# Nanobody variants against an AlpA family phage regulatory protein

The target was an AlpA family phage regulatory protein from Acidobacteriota.

Target sequence: MDMDEITGKTSIKSVQQTADVKVRAKLRLGEVERLIKKYRIIVPCLSRQTLQSMCEDGTFETAGSRPTRLGWLVYEDSFWKWARGMEINL

Starting nanobody (VHH), numbered sequentially along the chain: ELQLVESGGGLVQAGGSLTVSCAASGDISRAITMGWSRQAPGKERELVAEIFLLGTTSYADTVKGRFTISRDNAKNTLYLQMNSLKPEDTAMYYCAAVFLRPGSRRTTHWGQGTQVTVSG

Folding the sequences together gives this model.
């Protein structure tokens, strides 16, 4: 997967591997809380304790299997996939 | 109502490259996800690539390393650069944008699609 700029250079390469740099934004739990509140995904927002358990049980995919110095780091795509699932009642 | 219009499809030889674009009639900067899906005749529509609000990208295994998604919020446009094209990439390519509305309601907007045909 090519995360380089969308330039003509990457479009010229055939099956040849371009440097596949996958950029996955990471969210601290404070940011997860902010997004849940901003988008009203669940009202009221889940407790910090609940968010931590979702990191531990794999509901959120995180950088590493343990919290870092910055706490848990939740991958953005995992967060939004979970958030989209909260609305599926149609 | 947001409208999405795909363009840039066409006929291309195997091994070639093509860029498809998706022009939006309105602001896409708040879409939590935008993406490309494709549907070949007789098959289910499949997700090809997504780009999330903060720039995270995700790709189907069948296109990893060959396709690159990007979006330009200032131009309200989503792109898919397709390299090393194969006949199995032949499909109608659809653009989508996903918003979360108050009350946790997901709204998905789809374009009408652009045909990509890979010969050889």
């Amino acid at each position: 997967m090519d995360m380089d700029e969308i330039t003509g250079k990457t479009s010229i390469k055939s099956v040849q591997q371009t440097a596949d740099v996958k950029v996955r934004a990471k969210l601290r739990l404070g940011e997860v809380e902010r997004l849940i509140k901003k988008y009203r995904i669940i009202v009221p927002c889940l407790s910090r304790q609940t968010l931590q358990s979702m990191c531990e049980d794999g509901t959120f995919e995180t950088a590493g299997s343990r919290p870092t110095r910055l706490g848990w780091l939740v991958y953005e795509d995992s967060f939004w996939k979970w958030a989209r699932g909260m609305e599926i009642n149609l | 109502e947001l409208q999405l219009v795909e363009s840039g499809g066409g006929l291309v030889q195997a091994g070639g490259s093509l860029t498809v674009s998706c022009a939006a009639s309105g602001d896409i900067s708040r879409a939590i996800t935008m993406g490309w899906s494709r549907q070949a005749p007789g098959k289910e529509r499949e997700l090809v690539a997504e780009i999330f609000l903060l720039g995270t990208t995700s790709y189907a295994d069948t296109v990893k390393g060959r396709f690159t998604i990007s979006r330009d919020n200032a131009k309200n446009t989503l792109y898919l650069q397709m390299n090393s094209l194969k006949p199995e990439d032949t499909a109608m390519y659809y653009c989508a944008a996903v918003f979360l509305r108050p009350g946790s309601r997901r709204t998905t907007h789809w374009g009408q699609g652009t045909q990509v045909t890979v010969s050889g």

All structures and binding outcomes here were predicted by computation, and none was measured.

1. R105T replaced an arginine in the binder's CDR3 that only grazed target E87. The variant ranked about level with the starting design, which remained the reference. T105 made no consistent contact and the binding pose shifted, so the arginine had probably contributed little.

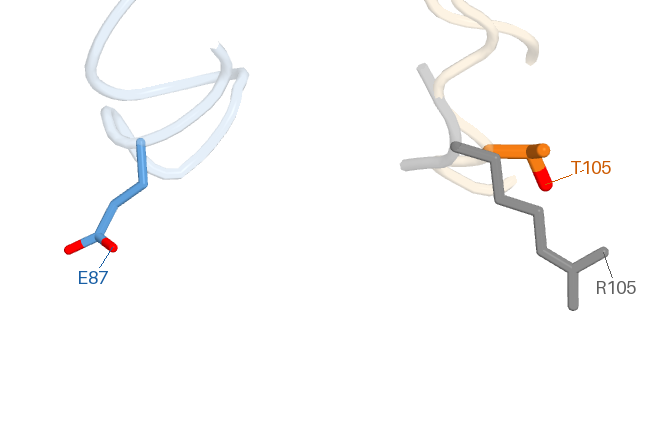
R105T near target E87, with the old side chain in gray, the new one in orange and the target in blue. Throughout, dashed lines are the polar contacts of just the one model drawn; only those that persist from model to model count as bonds in the text.

2. T56I changed a CDR2 threonine that rested against target R24 and D77. It also hydrogen bonded to the target's A25 backbone and, through both side chain and backbone, to E76. Predicted affinity decreased. The variant could not be placed reliably on the target, but isoleucine is larger and has no hydroxyl, so crowding or lost hydrogen bonds were plausible causes.

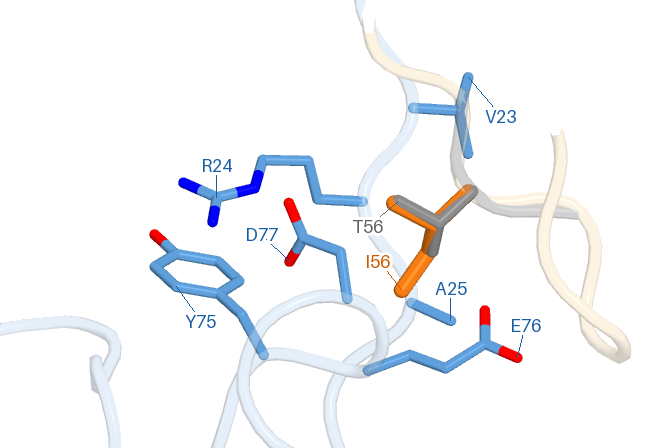
T56I laid onto the reference pose, with target R24, A25, E76 and D77.

3. T56V put valine in place of the same threonine, the hydrogen bonding partner of target A25 and E76. This variant also ranked lower and gave no dependable pose. Valine has nearly the shape of threonine, with a methyl where the hydroxyl was. The two substitutions together therefore pointed to the missing hydroxyl more than to bulk.

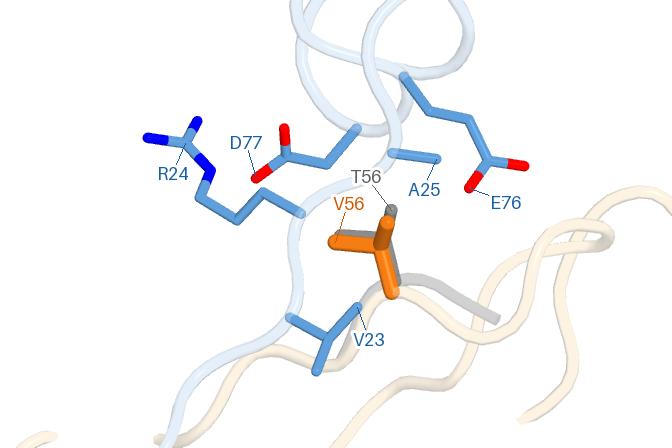
T56V laid onto the reference pose, with target R24, A25, E76 and D77.

4. S104E replaced a CDR3 serine that hydrogen bonded to the backbone of target I41. Predicted affinity was essentially unchanged. E104 found no lasting partner, the pose moved, and binder L100 lost its packing against target W80. The serine's hydrogen bond appeared to be dispensable.

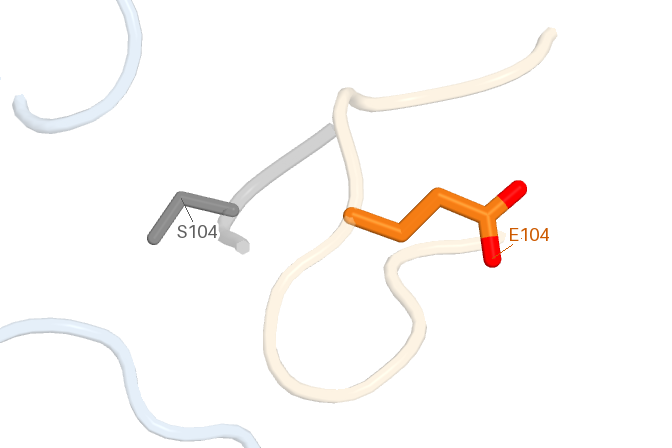
S104E with the earlier binder laid onto the new pose, and no target residue close enough to draw.

5. V98D put an acid at a CDR3 position where valine had no consistent contact with the target. The substitution was predicted to strengthen binding, and the variant became the reference. D98 formed a salt bridge with target R84 in a shifted pose. The new charge pair likely outweighed the accompanying loss of packing between binder L100 and target W80.

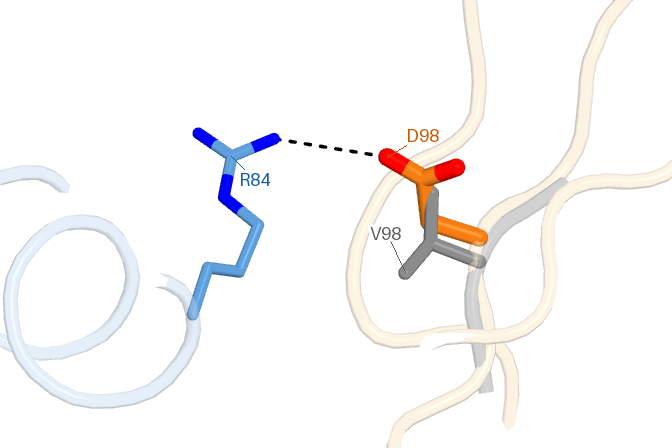
V98D beside target R84.

6. L54K changed a CDR2 leucine that lay against target E76 and hydrogen bonded to it through its backbone. The variant ranked far lower than the reference, and no reliable pose emerged. Lysine might seem a good match for a glutamate, but target A25, L27 and L35 were also nearby. Burying a charge among those nonpolar residues probably cost more than any attraction could repay.

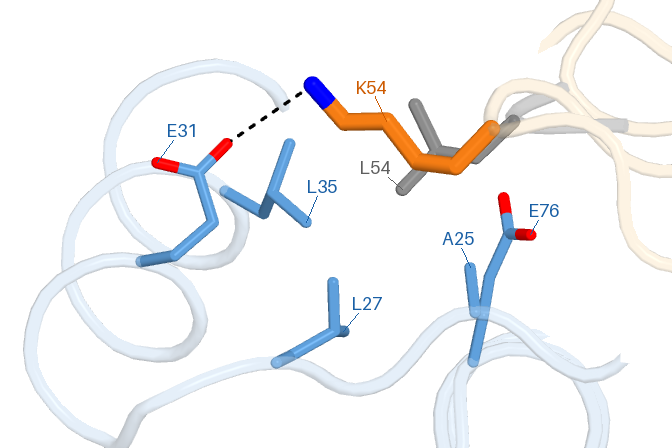
L54K among target A25, L27, E31, L35 and E76.

7. T33V removed the hydroxyl from a CDR1 threonine in marginal contact with target R84. The ranking hardly moved, and the reference was kept. V33 touched R84 just as lightly. Unlike the hydroxyl of binder T56, this one seemed to do little for the interface, which shows how much the effect of a given swap depends on its surroundings.

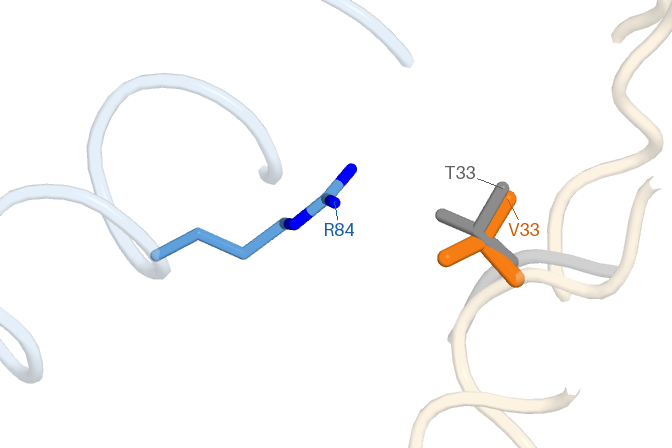
T33V beside target R84.

8. L53K replaced a CDR2 leucine that packed against target Y39 and W80 while its backbone hydrogen bonded to E76. This was predicted to weaken binding. The pose was too uncertain to assign new contacts, but a flexible, charged side chain was presumably a poor substitute for leucine against these aromatic rings.

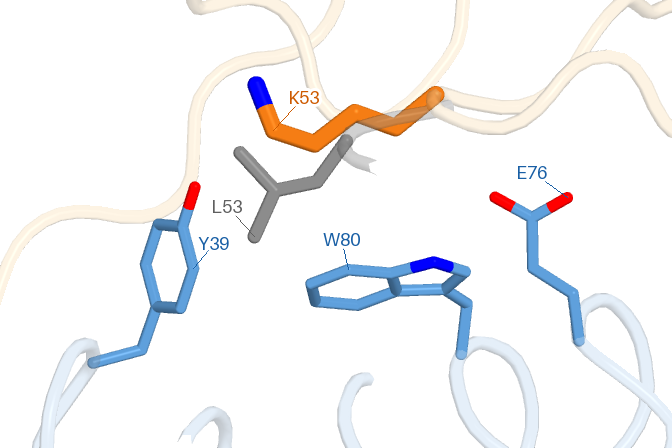
L53K with target Y39, E76 and W80.

9. S104G removed the side chain of the CDR3 serine, which in this reference only brushed target E87. Predicted affinity stayed about the same, and the substitution was not kept. G104 made glancing contacts with target R40, I41, A83, R84 and E87, apparently none firm enough to matter.

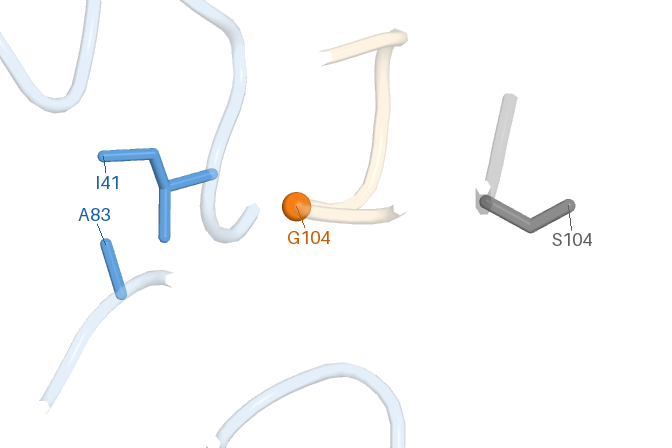
S104G near target I41 and A83, with the earlier binder laid onto the new pose.

10. L53F put an aromatic ring in place of the CDR2 leucine lying against target Y39 and W80. Predicted affinity decreased sharply, and the variant had no trustworthy pose. Phenylalanine is hydrophobic too, but bulkier and more rigid. Taken with L53K, this suggested that the site needed leucine's size and shape as well as its nonpolar character.

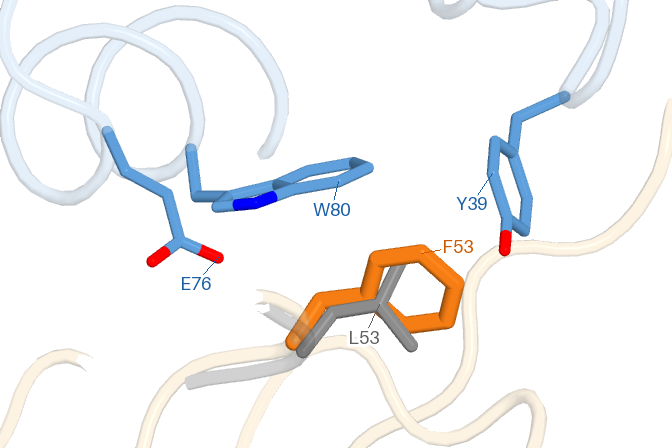
L53F laid onto the reference pose, with target Y39, E76 and W80.

11. S104K introduced a positive charge at the CDR3 serine that lightly touched target E87. The variant ranked alongside the reference and did not replace it. The pose shifted, yet K104 still only skimmed E87 and formed no salt bridge. With glutamate, glycine and lysine all tolerated, the side chain here seemed to matter little.

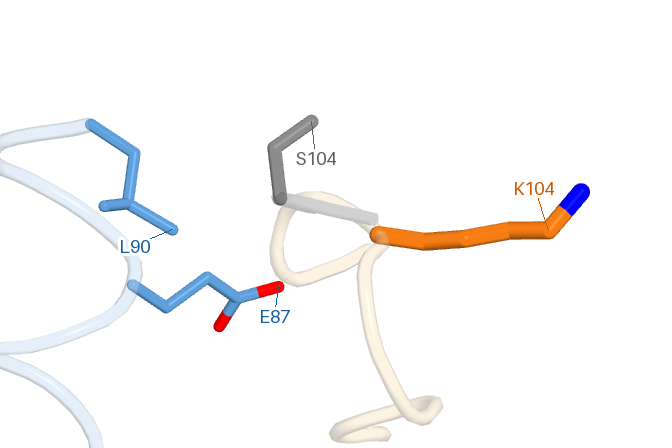
S104K near target E87 and L90.

12. I32P changed a CDR1 isoleucine that packed against target W80. There was no appreciable change in predicted binding, so isoleucine stayed. P32 contacted both Y39 and W80, binder L54 gained packing with target A25, and binder R30 no longer sat close to target K38. Proline's compact ring seemed an adequate replacement, though the contacts did not explain why these apparent benefits brought no gain.

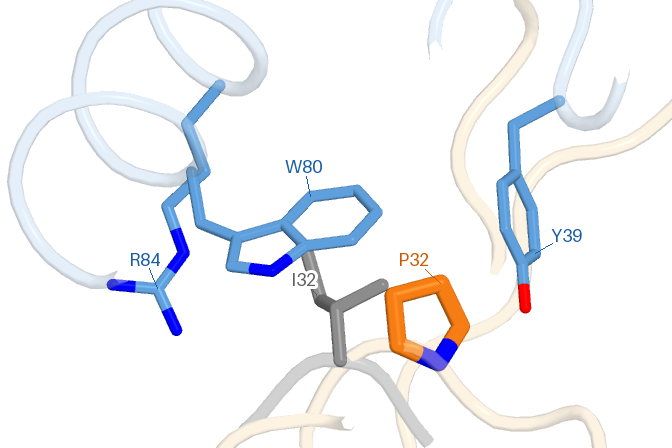
I32P with target Y39, W80 and R84.

13. R30D reversed the charge of a CDR1 arginine that sat close to the positively charged target K38. Predicted affinity increased greatly, and this variant, carrying R30D and V98D, became the reference. In a shifted pose, D30 made a salt bridge with K38 and a hydrogen bond to target Y39. The effect was probably so large because a single substitution both removed a repulsion and added an attraction.

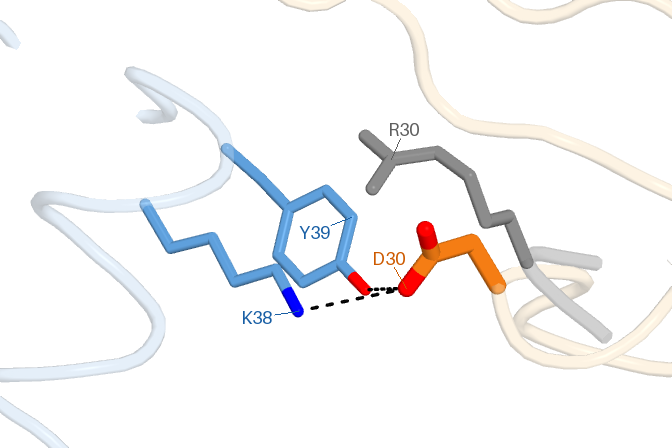
R30D with target K38 and Y39.

14. D30S exchanged that aspartate, the partner of target K38 and Y39, for a small neutral residue. The variant ranked lower. S30 kept only a faint contact with Y39. Elsewhere, binder I32 and L100 gained packing against Y39, and binder E50 formed a salt bridge with target R84, but these did not make up the difference. The carboxylate thus appeared valuable in itself, beyond the removal of arginine.

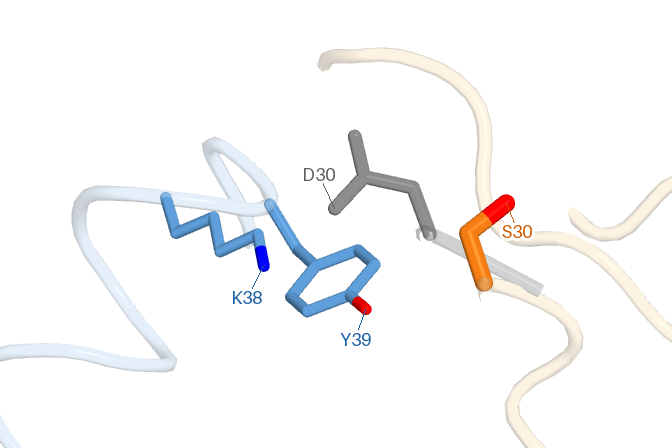
D30S with target K38 and Y39.

15. D98T replaced the CDR3 aspartate, which in the current reference made only slight contact with target R84. The substitution was predicted to weaken binding. T98 had no persistent contact, although binder I32 gained packing against R84 and binder R106 formed a salt bridge with target E87. The contacts alone did not explain the drop. Since aspartate outranked both valine and threonine, its charge may have attracted R84 even without a close pairing.

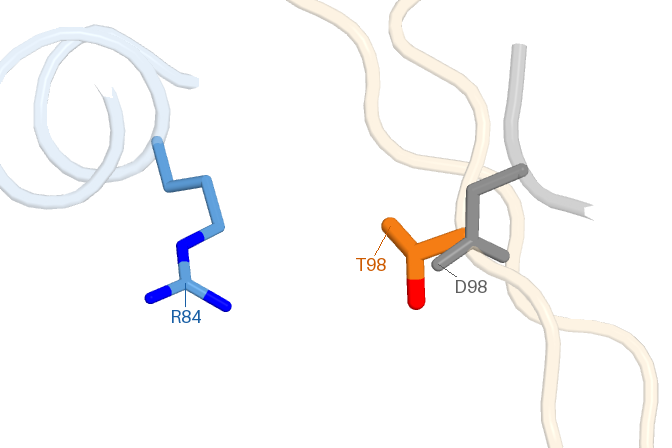
D98T beside target R84.

16. I32L swapped the CDR1 isoleucine resting on target W80 for its isomer. The variant ranked far lower. L32 still packed against W80, so that contact offered no explanation, but the pose shifted. Leucine branches one carbon farther from the backbone, which may have changed how the loop could sit against the target.

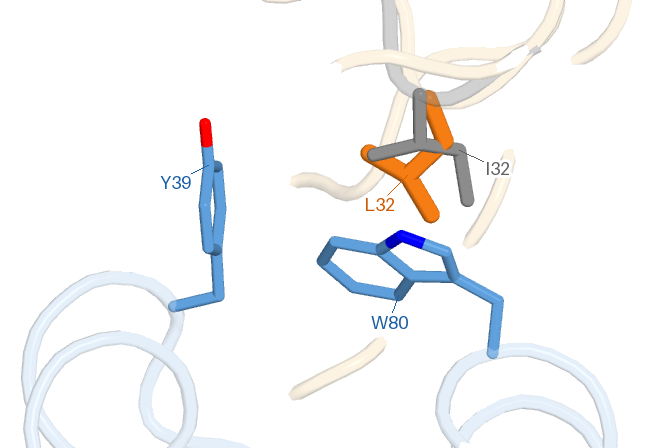
I32L near target Y39 and W80, with the earlier binder laid onto the new pose.

17. I32Y placed a large aromatic side chain at the same position, where isoleucine contacted target W80. Predicted affinity decreased steeply. The pose moved, Y32 packed against target W80 and R84, and binder L100 and S104 gained contacts with target W80 and M86, respectively. Added contacts evidently did not ensure a better fit. Given that proline had been tolerated, albeit in an earlier reference, the position seemed to favor bulk held close to the backbone.

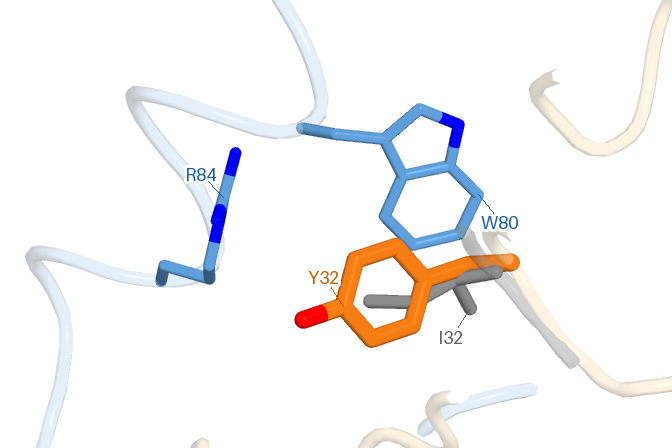
I32Y with target W80 and R84.

18. T57Y changed a CDR2 threonine whose backbone and hydroxyl both hydrogen bonded to the backbone of target V23. The variant ranked higher and became the reference. Y57 kept the bond between the backbones and packed against V23, while the pose shifted and binder S58 came to rest on target K22. The added packing probably more than repaid the lost side-chain hydrogen bond.

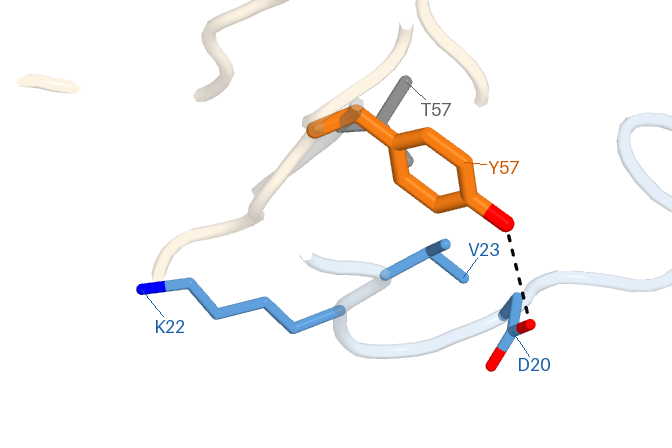
T57Y near target D20, K22 and V23, with the earlier binder laid onto the new pose.

The best design overall carried R30D, T57Y and V98D. It ranked far higher than the starting nanobody, and its interface was predicted with moderate confidence.

Final sequence: ELQLVESGGGLVQAGGSLTVSCAASGDISDAITMGWSRQAPGKERELVAEIFLLGTYSYADTVKGRFTISRDNAKNTLYLQMNSLKPEDTAMYYCAADFLRPGSRRTTHWGQGTQVTVSG

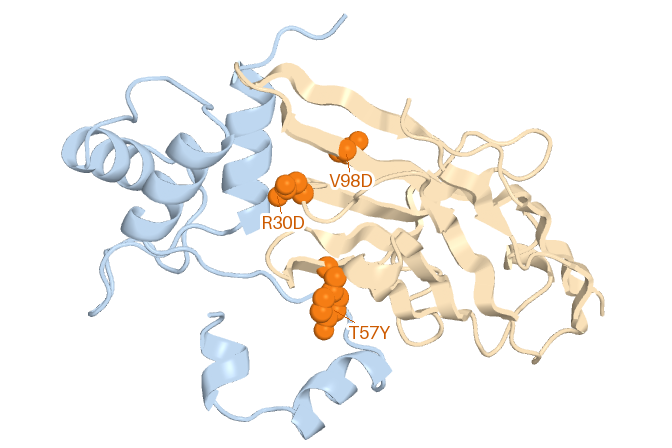
The whole final complex, with the target in pale blue, the binder in pale orange and the side chains from R30D, T57Y and V98D as orange spheres.

Against this target, the predictions favored acidic binder residues facing the basic ones on its helices: D30 opposite target K38, and D98 opposite target R84. Neutral residues ranked lower at both positions, and the positive charge of arginine at position 30 was especially unfavorable.

In CDR2, they favored leucine at position 53 against target Y39 and W80, and leucine at 54 against target L27, L35 and E76. Position 56 was best served by threonine, probably for its hydrogen bonds to target A25 and E76, and position 57 by tyrosine against target V23. In CDR1, isoleucine or proline at 32 suited target W80. Binder F52 and L100 also packed against W80 in the final model, but neither was varied.

The substitutions to avoid, by these predictions, were lysine at 53 or 54, phenylalanine at 53, a nonpolar replacement for T56, and leucine or tyrosine at 32. Those tried at binder positions 33, 104 and 105 made little difference.